# Designing a nanobody against the β-sheet face of acylphosphatase

The surface covered by this nanobody was a stretch of β-sheet, with adjoining loops, on an animal acylphosphatase. It presented exposed aromatic side chains among acidic and basic ones.

Target sequence: MAAARRIGGGIAKELISVDFEVFGRVQGVFFRKYTKKKATELNLVGWVKNTDMNTVVGQVQGEKSNISTMKQWLKHTGSKRSHIDRCEFKNENKITSLTFASFDIVK

Starting nanobody: QVQLQESGGGLVQTGGSLRLSCKASGRIDDDYLMAWSRQAPGKQREFVASIFLSNGNTYYSGSVKGRFTVSRDNAKETVYLQMNDLKPEDSAVYYCAARRFLSPLLPEDVKSYWGRGTQVTVSS

Modelled complex:
């Protein structure tokens, strides 16, 4: 039997940065407010903004497993009054430190 | 920096088809999202369709899904909107837009370039 190699290799805490753009009925439906709420609950930092293309864009940073949860929320859930047709993720990469202090709505 | 020129608008009967083109001049590359929006008289501009040039992924508003198709040429200089089964409610000025998706993405870099628009009129 091969036991998992755990000595010296404990669980690594990876920080991830990822950008997103959400398409659908996502403006005027509190989407940014709920994005801030969800990101804050997951200990994620970054920002979210409405665009002049009727989309919501932003960046989220934090621990890899929480980023995965946030991505699922952005793809499939959103605010109750929203309808998410598509969420694109770009510029996903590992980072060594967070570059924001909180998650904020940007006008 | 980026200038966009729409063409292909006109008058068409209900059920007909039109193909719009948007030719980009300037620095268009894989980092761009290209989109079509429309504005009817007395209404706010609304999103129609988009395409990411990096991967070809497309998105459509519910009102046009299944009837409209956005695409690009191989040189990524022109984006098209094929409009089928047109209805009077599709009558509007159609605008092409471009926005660069930079890395790292900063809030101040979220700015779109817009064309002047092309009129589509669908008669009953």
């Amino acid at each position: 039997m091969a036991a998992a190699r755990r000595i010296g290799g404990g669980i690594a805490k990876e920080l991830i940065s990822v950008d997103f753009e959400v398409f659908g009925r996502v403006q005027g439906v509190f989407f940014r407010k709920y994005t801030k709420k969800k990101a804050t609950e997951l200990n994620l930092v970054g920002w979210v903004k409405n665009t002049d293309m009727n989309t919501v864009v932003g960046q989220v940073q934090g621990e890899k497993s929480n980023i995965s949860t946030m991505k699922q929320w952005l793809k499939h859930t959103g605010s109750k009054r929203s309808h998410i047709d598509r969420c694109e993720f770009k510029n996903e990469n590992k980072i060594t430190s967070l570059t924001f202090a909180s998650f904020d709505i940007v006008k | 920096q980026v200038q966009l020129q729409e063409s292909g608008g006109g008058l068409v009967q209900t059920g007909g088809s039109l193909r719009l083109s948007c030719k980009a001049s300037g620095r268009i590359d894989d980092d761009y999202l290209m989109a079509w929006s429309r504005q009817a008289p007395g209404k706010q501009r609304e999103f129609v369709a988009s395409i990411f040039l990096s991967n070809g992924n497309t998105y459509y508003s519910g009102s046009v899904k299944g009837r409209f198709t956005v695409s690009r040429d191989n040189a990524k200089e022109t984006v098209y909107l094929q409009m089928n089964d047109l209805k009077p409610e599709d009558s509007a000025v159609y605008y092409c837009a471009a926005r660069r998706f930079l890395s790292p993405l900063l809030p101040e870099d979220v700015k779109s370039y817009w064309g002047r628009g092309t009129q589509v009129t669908v008669s009953s």

Residues are numbered sequentially along each chain, not by an antibody scheme. All structures were predicted, and each effect came from comparing modelled interfaces rather than from measurement.

Initially, CDR1 lay against target Met53, and CDR2 covered target Phe23 and the strand from Asp85 to Lys90. CDR3 reached target Asp19, Glu21, Trp47 and Lys49, while framework residues Phe47 and Trp114 met target Asn54 and Asp52, respectively. Each variant was built on, and compared with, the best sequence so far, termed the working design.

## 1. Tyr59→Arg/Pro107→Thr

With Tyr59→Arg/Pro107→Thr, the nanobody was predicted to bind far worse. Tyr59 in CDR2 had rested on target Phe23, Asp85 and Arg86, hydrogen-bonding to Asp85, and Pro107 in CDR3 on target Trp47 and Val106. The variant could not be placed reliably. Repulsion from target Arg86 or a loosened CDR3 may have contributed.

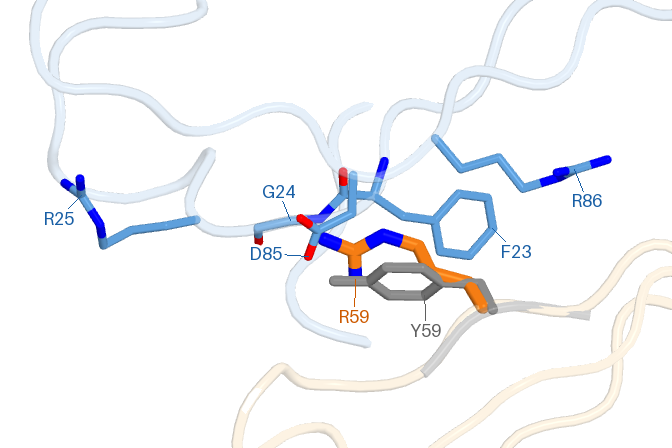
Tyr59→Arg overlaid on the earlier pose, with the old side chain gray, the new one orange, and target residues including Phe23, Asp85 and Arg86 blue. Throughout, dashed lines are the polar contacts of just the one model drawn; the text goes by what most predictions agree on, which may be fewer bonds.

## 2. Ala97→Val/Leu102→Phe/Leu105→Asn/Val110→Asn

The CDR3 replacements Ala97→Val/Leu102→Phe/Leu105→Asn/Val110→Asn were predicted to be strongly deleterious. Ala97 had grazed target Met53, the Leu102 backbone had bonded to target Asn91, and Leu105 and Val110 had covered target Trp47. Polar asparagines may have suited that aromatic surface poorly, but no dependable complex emerged to show it.

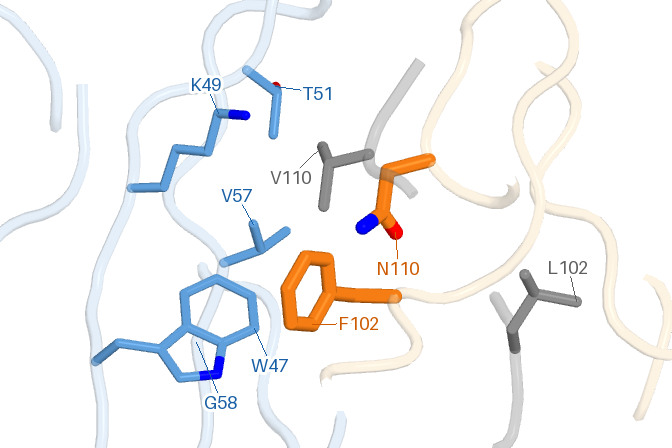
Leu102→Phe/Val110→Asn overlaid on the earlier pose, near target Trp47, Lys49, Thr51 and Val57.

## 3. Phe101→Pro/Val110→Thr

The Phe101→Pro/Val110→Thr design was predicted to bind much worse. Phe101 had packed against target Asp19 and Lys90, whereas proline scarcely reached Lys90. Thr110 hydrogen-bonded to target Lys49 and retained Val57, but left Trp47 and Thr51. Neighbouring CDR3 contacts with target Asn91 and Asp19 also disappeared, suggesting a shifted loop.

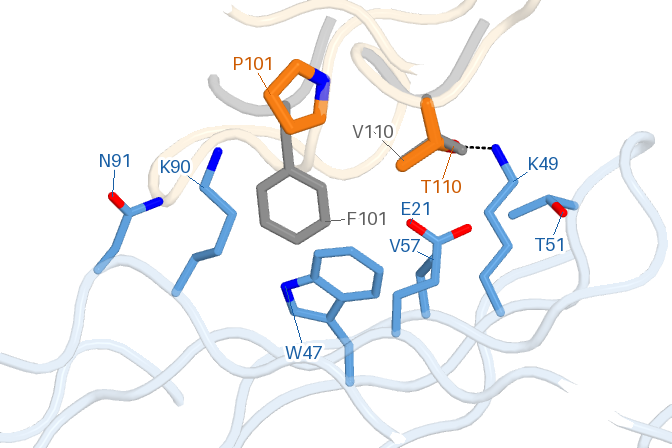
Phe101→Pro/Val110→Thr with target residues including Trp47, Lys49, Val57 and Lys90.

## 4. Thr58→Tyr

Thr58→Tyr in CDR2 was predicted to be beneficial and entered the working design. A marginal contact with target Arg86 became a backbone hydrogen bond. Since that bond did not involve the ring, tyrosine probably acted indirectly, through the position of the main chain.

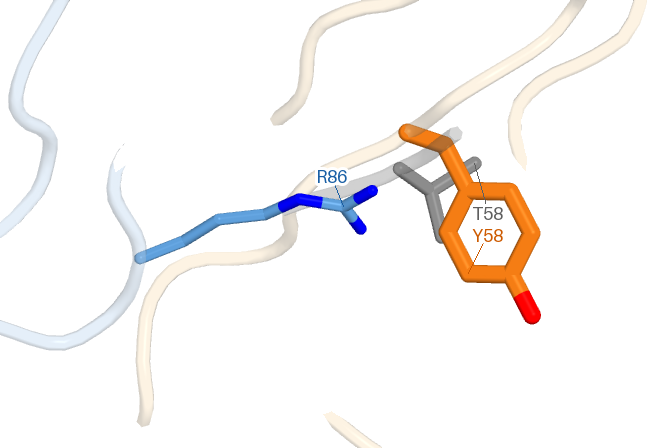
Thr58→Tyr beside target Arg86.

## 5. Arg99→Thr/Leu102→Lys

Arg99→Thr/Leu102→Lys was predicted to be highly deleterious. In CDR3, short, uncharged threonine could not replace the salt bridge from Arg99 to target Glu21, and residue 102 lost its backbone bond to target Asn91. CDR2 also gave up hydrogen bonds to target Glu88 and Lys90. Either replacement could have been responsible.

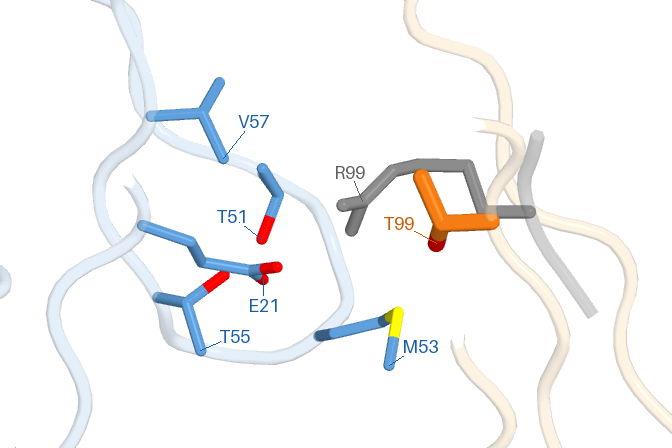
Arg99→Thr near target Glu21, Thr51 and Met53.

## 6. Asp31→Asn/Phe52→Ile/Leu105→Gly/Leu106→Pro

The design carrying Asp31→Asn/Phe52→Ile/Leu105→Gly/Leu106→Pro was predicted to bind better and became the working design. Asn31 in CDR1 came just within reach of target Lys90. Ile52 in CDR2 kept target Glu88 but released Phe23 and Lys90. Gly105 surrendered backbone bonds to target Asp19 and Gln59 and, like Pro106, only brushed Trp47.

Elsewhere, binder Leu33 gained packing against target Phe23 and Met53. The loops may have settled more favourably, although the contacts did not clearly explain the gain.

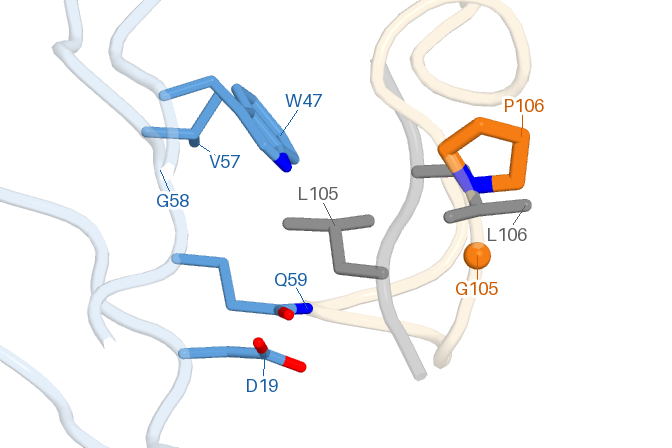
Leu105→Gly/Leu106→Pro near target Asp19, Trp47 and Gln59.

## 7. Asn57→Gly/Gly105→Leu

Asn57→Gly/Gly105→Leu was predicted to be deleterious. Glycine removed the CDR2 amide that had hydrogen-bonded to target Glu88, and the restored Leu105 only skimmed target Trp47. A polar contact thus appeared to have been lost without recovery of the original packing.

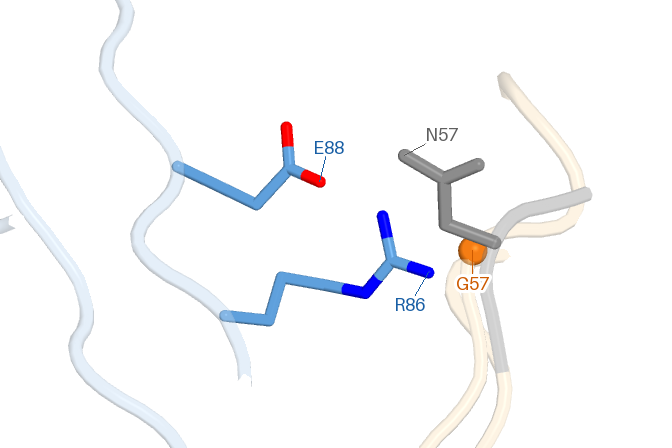
Asn57→Gly beside target Arg86 and Glu88.

## 8. Leu33→Ile/Phe101→Ile

After Leu33→Ile/Phe101→Ile, the nanobody was predicted to bind far worse. Ile33 in CDR1 preserved packing against target Phe23 and Met53. Phe101, however, had lain along target Glu88 and Lys90, with a backbone bond to the latter, and Ile101 made no stable contact. Losing the flat ring was therefore the likelier cause.

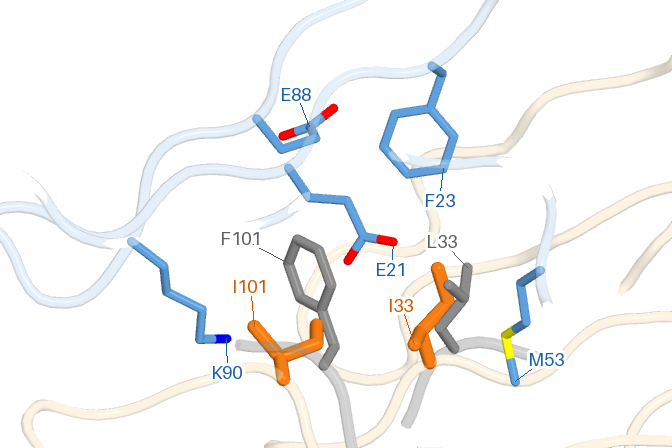
Leu33→Ile/Phe101→Ile with target Glu21, Phe23, Met53, Glu88 and Lys90.

## 9. Arg99→Ile

Arg99→Ile alone was predicted to be strongly deleterious. Isoleucine packed against target Thr51 and Met53 but forfeited the salt bridge to Glu21, and binder Phe101 disengaged from target Lys90. New packing by binder Ala97 and Leu102 did not compensate, implying that this site favoured a long, positive side chain.

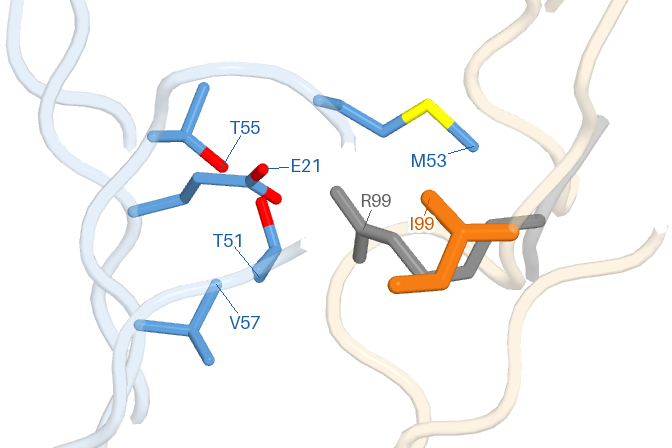
Arg99→Ile near target Glu21, Thr51 and Met53.

## 10. Tyr58→Thr/Tyr59→Asn

The Tyr58→Thr/Tyr59→Asn design was predicted to bind better, and both replacements were carried forward. Asn59 lost contact with target Gly24 but kept Phe23 and the hydrogen bond to Asp85, adding another to Arg86. A compact amide may have suited these charged neighbours. The restored Thr58 retained the backbone bond to target Arg86, which here did not require tyrosine.

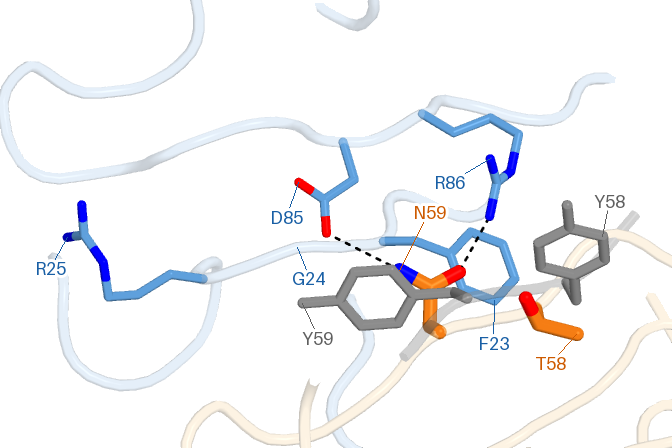
Tyr58→Thr/Tyr59→Asn near target Phe23, Asp85 and Arg86.

## 11. Leu33→Trp/Phe101→Trp/Ser103→Thr/Pro106→Ile

Leu33→Trp/Phe101→Trp/Ser103→Thr/Pro106→Ile was predicted to be severely deleterious. Ser103 and Pro106 had been peripheral, whereas Leu33 had fitted against target Phe23 and Met53, and Phe101 against target Glu88 and Lys90. Tryptophans may have overfilled these sites, although the variant's placement was too uncertain to tell.

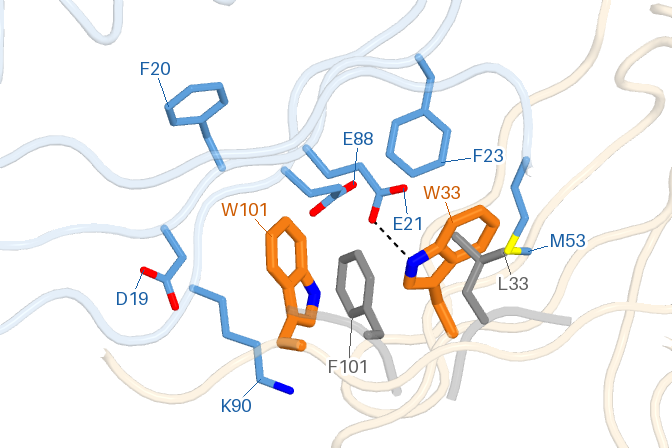
Leu33→Trp/Phe101→Trp with target residues including Phe23, Met53, Glu88 and Lys90.

## 12. Leu102→Tyr

With Leu102→Tyr, the nanobody was predicted to bind much worse. Leucine had by now nestled among target Asp19, Phe20, Glu21 and Lys90, its backbone bonded to Asn91. Tyrosine kept only a glancing contact with Asp19, suggesting that the larger, rigid ring could not occupy the same space.

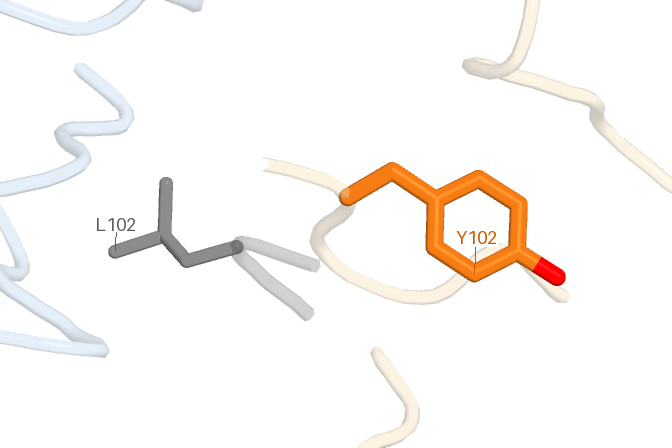
Leu102→Tyr, with the old binder overlaid on the new pose and no target residue near enough to draw.

## 13. Leu33→Gly/Asn57→Tyr/Pro104→Ser/Pro106→Arg

The combination Leu33→Gly/Asn57→Tyr/Pro104→Ser/Pro106→Arg was predicted to be strongly deleterious. Tyr57 packed against target Phe23, Asp85 and Arg86, exchanging the hydrogen bond to Glu88 for one to the Asp85 backbone. Gly33 largely vacated target Phe23 and Met53, Ser104 left target Asn91, and Arg106 remained marginal. These losses, with others in CDR2, apparently outweighed the new contacts.

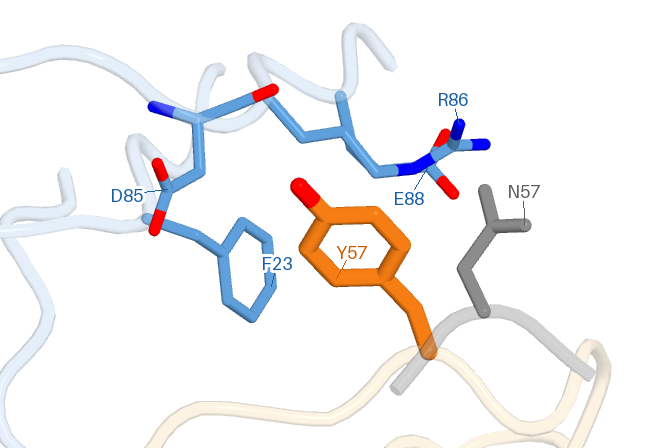
Asn57→Tyr beside target Phe23, Asp85, Arg86 and Glu88.

## 14. Asn59→Ser

Asn59→Ser was predicted to be neutral, and the working design kept asparagine. Serine only grazed target Phe23, Asp85 and Arg86, without the former hydrogen bonds. This tolerance suggested that those bonds contributed little, and cautioned against crediting them with the gain in design 10.

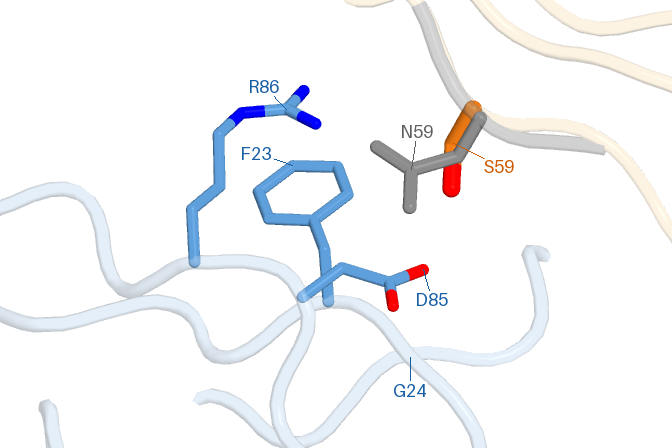
Asn59→Ser beside target Phe23, Gly24, Asp85 and Arg86.

## 15. Asn31→Gln/Arg99→Tyr

The Asn31→Gln/Arg99→Tyr design was predicted to bind far worse. Asn31 had hydrogen-bonded to target Lys90, and Arg99 had paired with target Glu21. No reliable arrangement was found for the variant, but the outcome was consistent with the other removals of the charge at position 99.

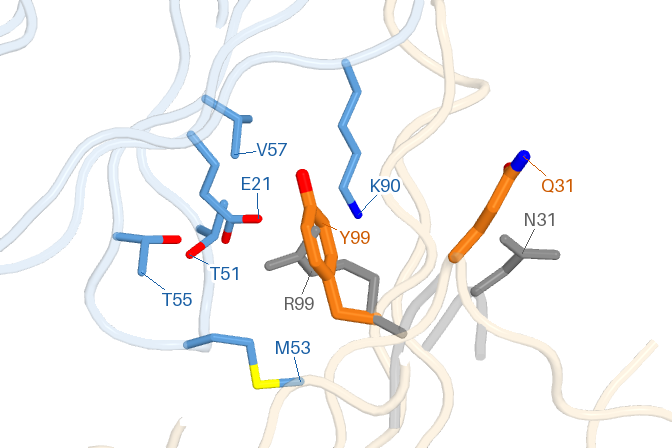
Asn31→Gln/Arg99→Tyr with target residues including Glu21, Met53 and Lys90.

## 16. Ala98→Phe/Gly105→Tyr

Ala98→Phe/Gly105→Tyr in CDR3 was predicted to be deleterious. Phe98, like alanine, hardly reached target Met53, and Tyr105 lost glycine's faint contacts with target Trp47 and Gln59. These small differences explained little, though the added bulk may have disturbed the loop.

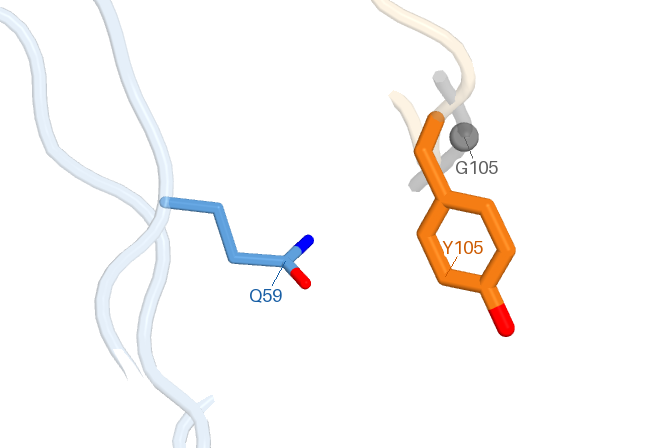
Gly105→Tyr with target Gln59.

## What the target favoured

Design 10 was the best overall and was predicted to bind far better than the starting nanobody, from which it differed by Asp31→Asn/Phe52→Ile/Tyr59→Asn/Leu105→Gly/Leu106→Pro. Its interface was modelled with confidence.

Final sequence: QVQLQESGGGLVQTGGSLRLSCKASGRIDDNYLMAWSRQAPGKQREFVASIILSNGNTNYSGSVKGRFTVSRDNAKETVYLQMNDLKPEDSAVYYCAARRFLSPGPPEDVKSYWGRGTQVTVSS

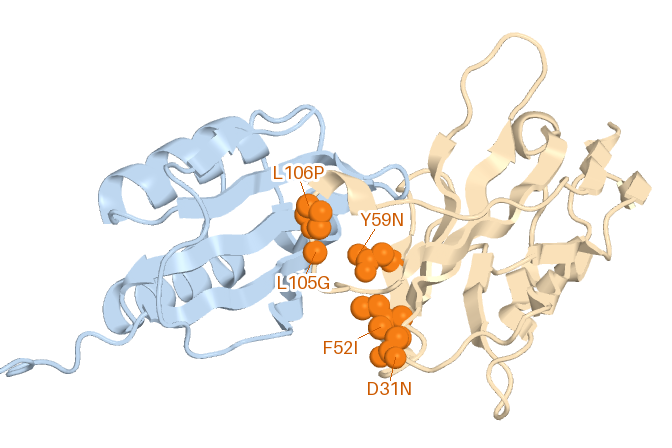
The final complex, with the target pale blue, the binder pale orange and side chains differing from the start as orange spheres.

The predictions favoured a CDR3 with a long, positive Arg99 opposite target Glu21 and an aliphatic Leu102 between target Asp19 and Lys90, each supported by a single replacement. Combined replacements pointed, less directly, to an aromatic Phe101 along target Glu88 and Lys90, a medium-sized hydrophobic residue 33 against target Phe23 and Met53, and a hydrogen-bonding Asn57 beside target Glu88. Binder Pro107 and Val110 supplied nonpolar packing against target Trp47 and Val57, respectively.

Small polar side chains suited binder position 59, and position 105 needed none. The predictions argued against removing the charge at 99, enlarging 102 to an aromatic residue, or giving up the ring at 101. Designs with tryptophans at 33 and 101, or rings at 98 and 105, were likewise disfavoured.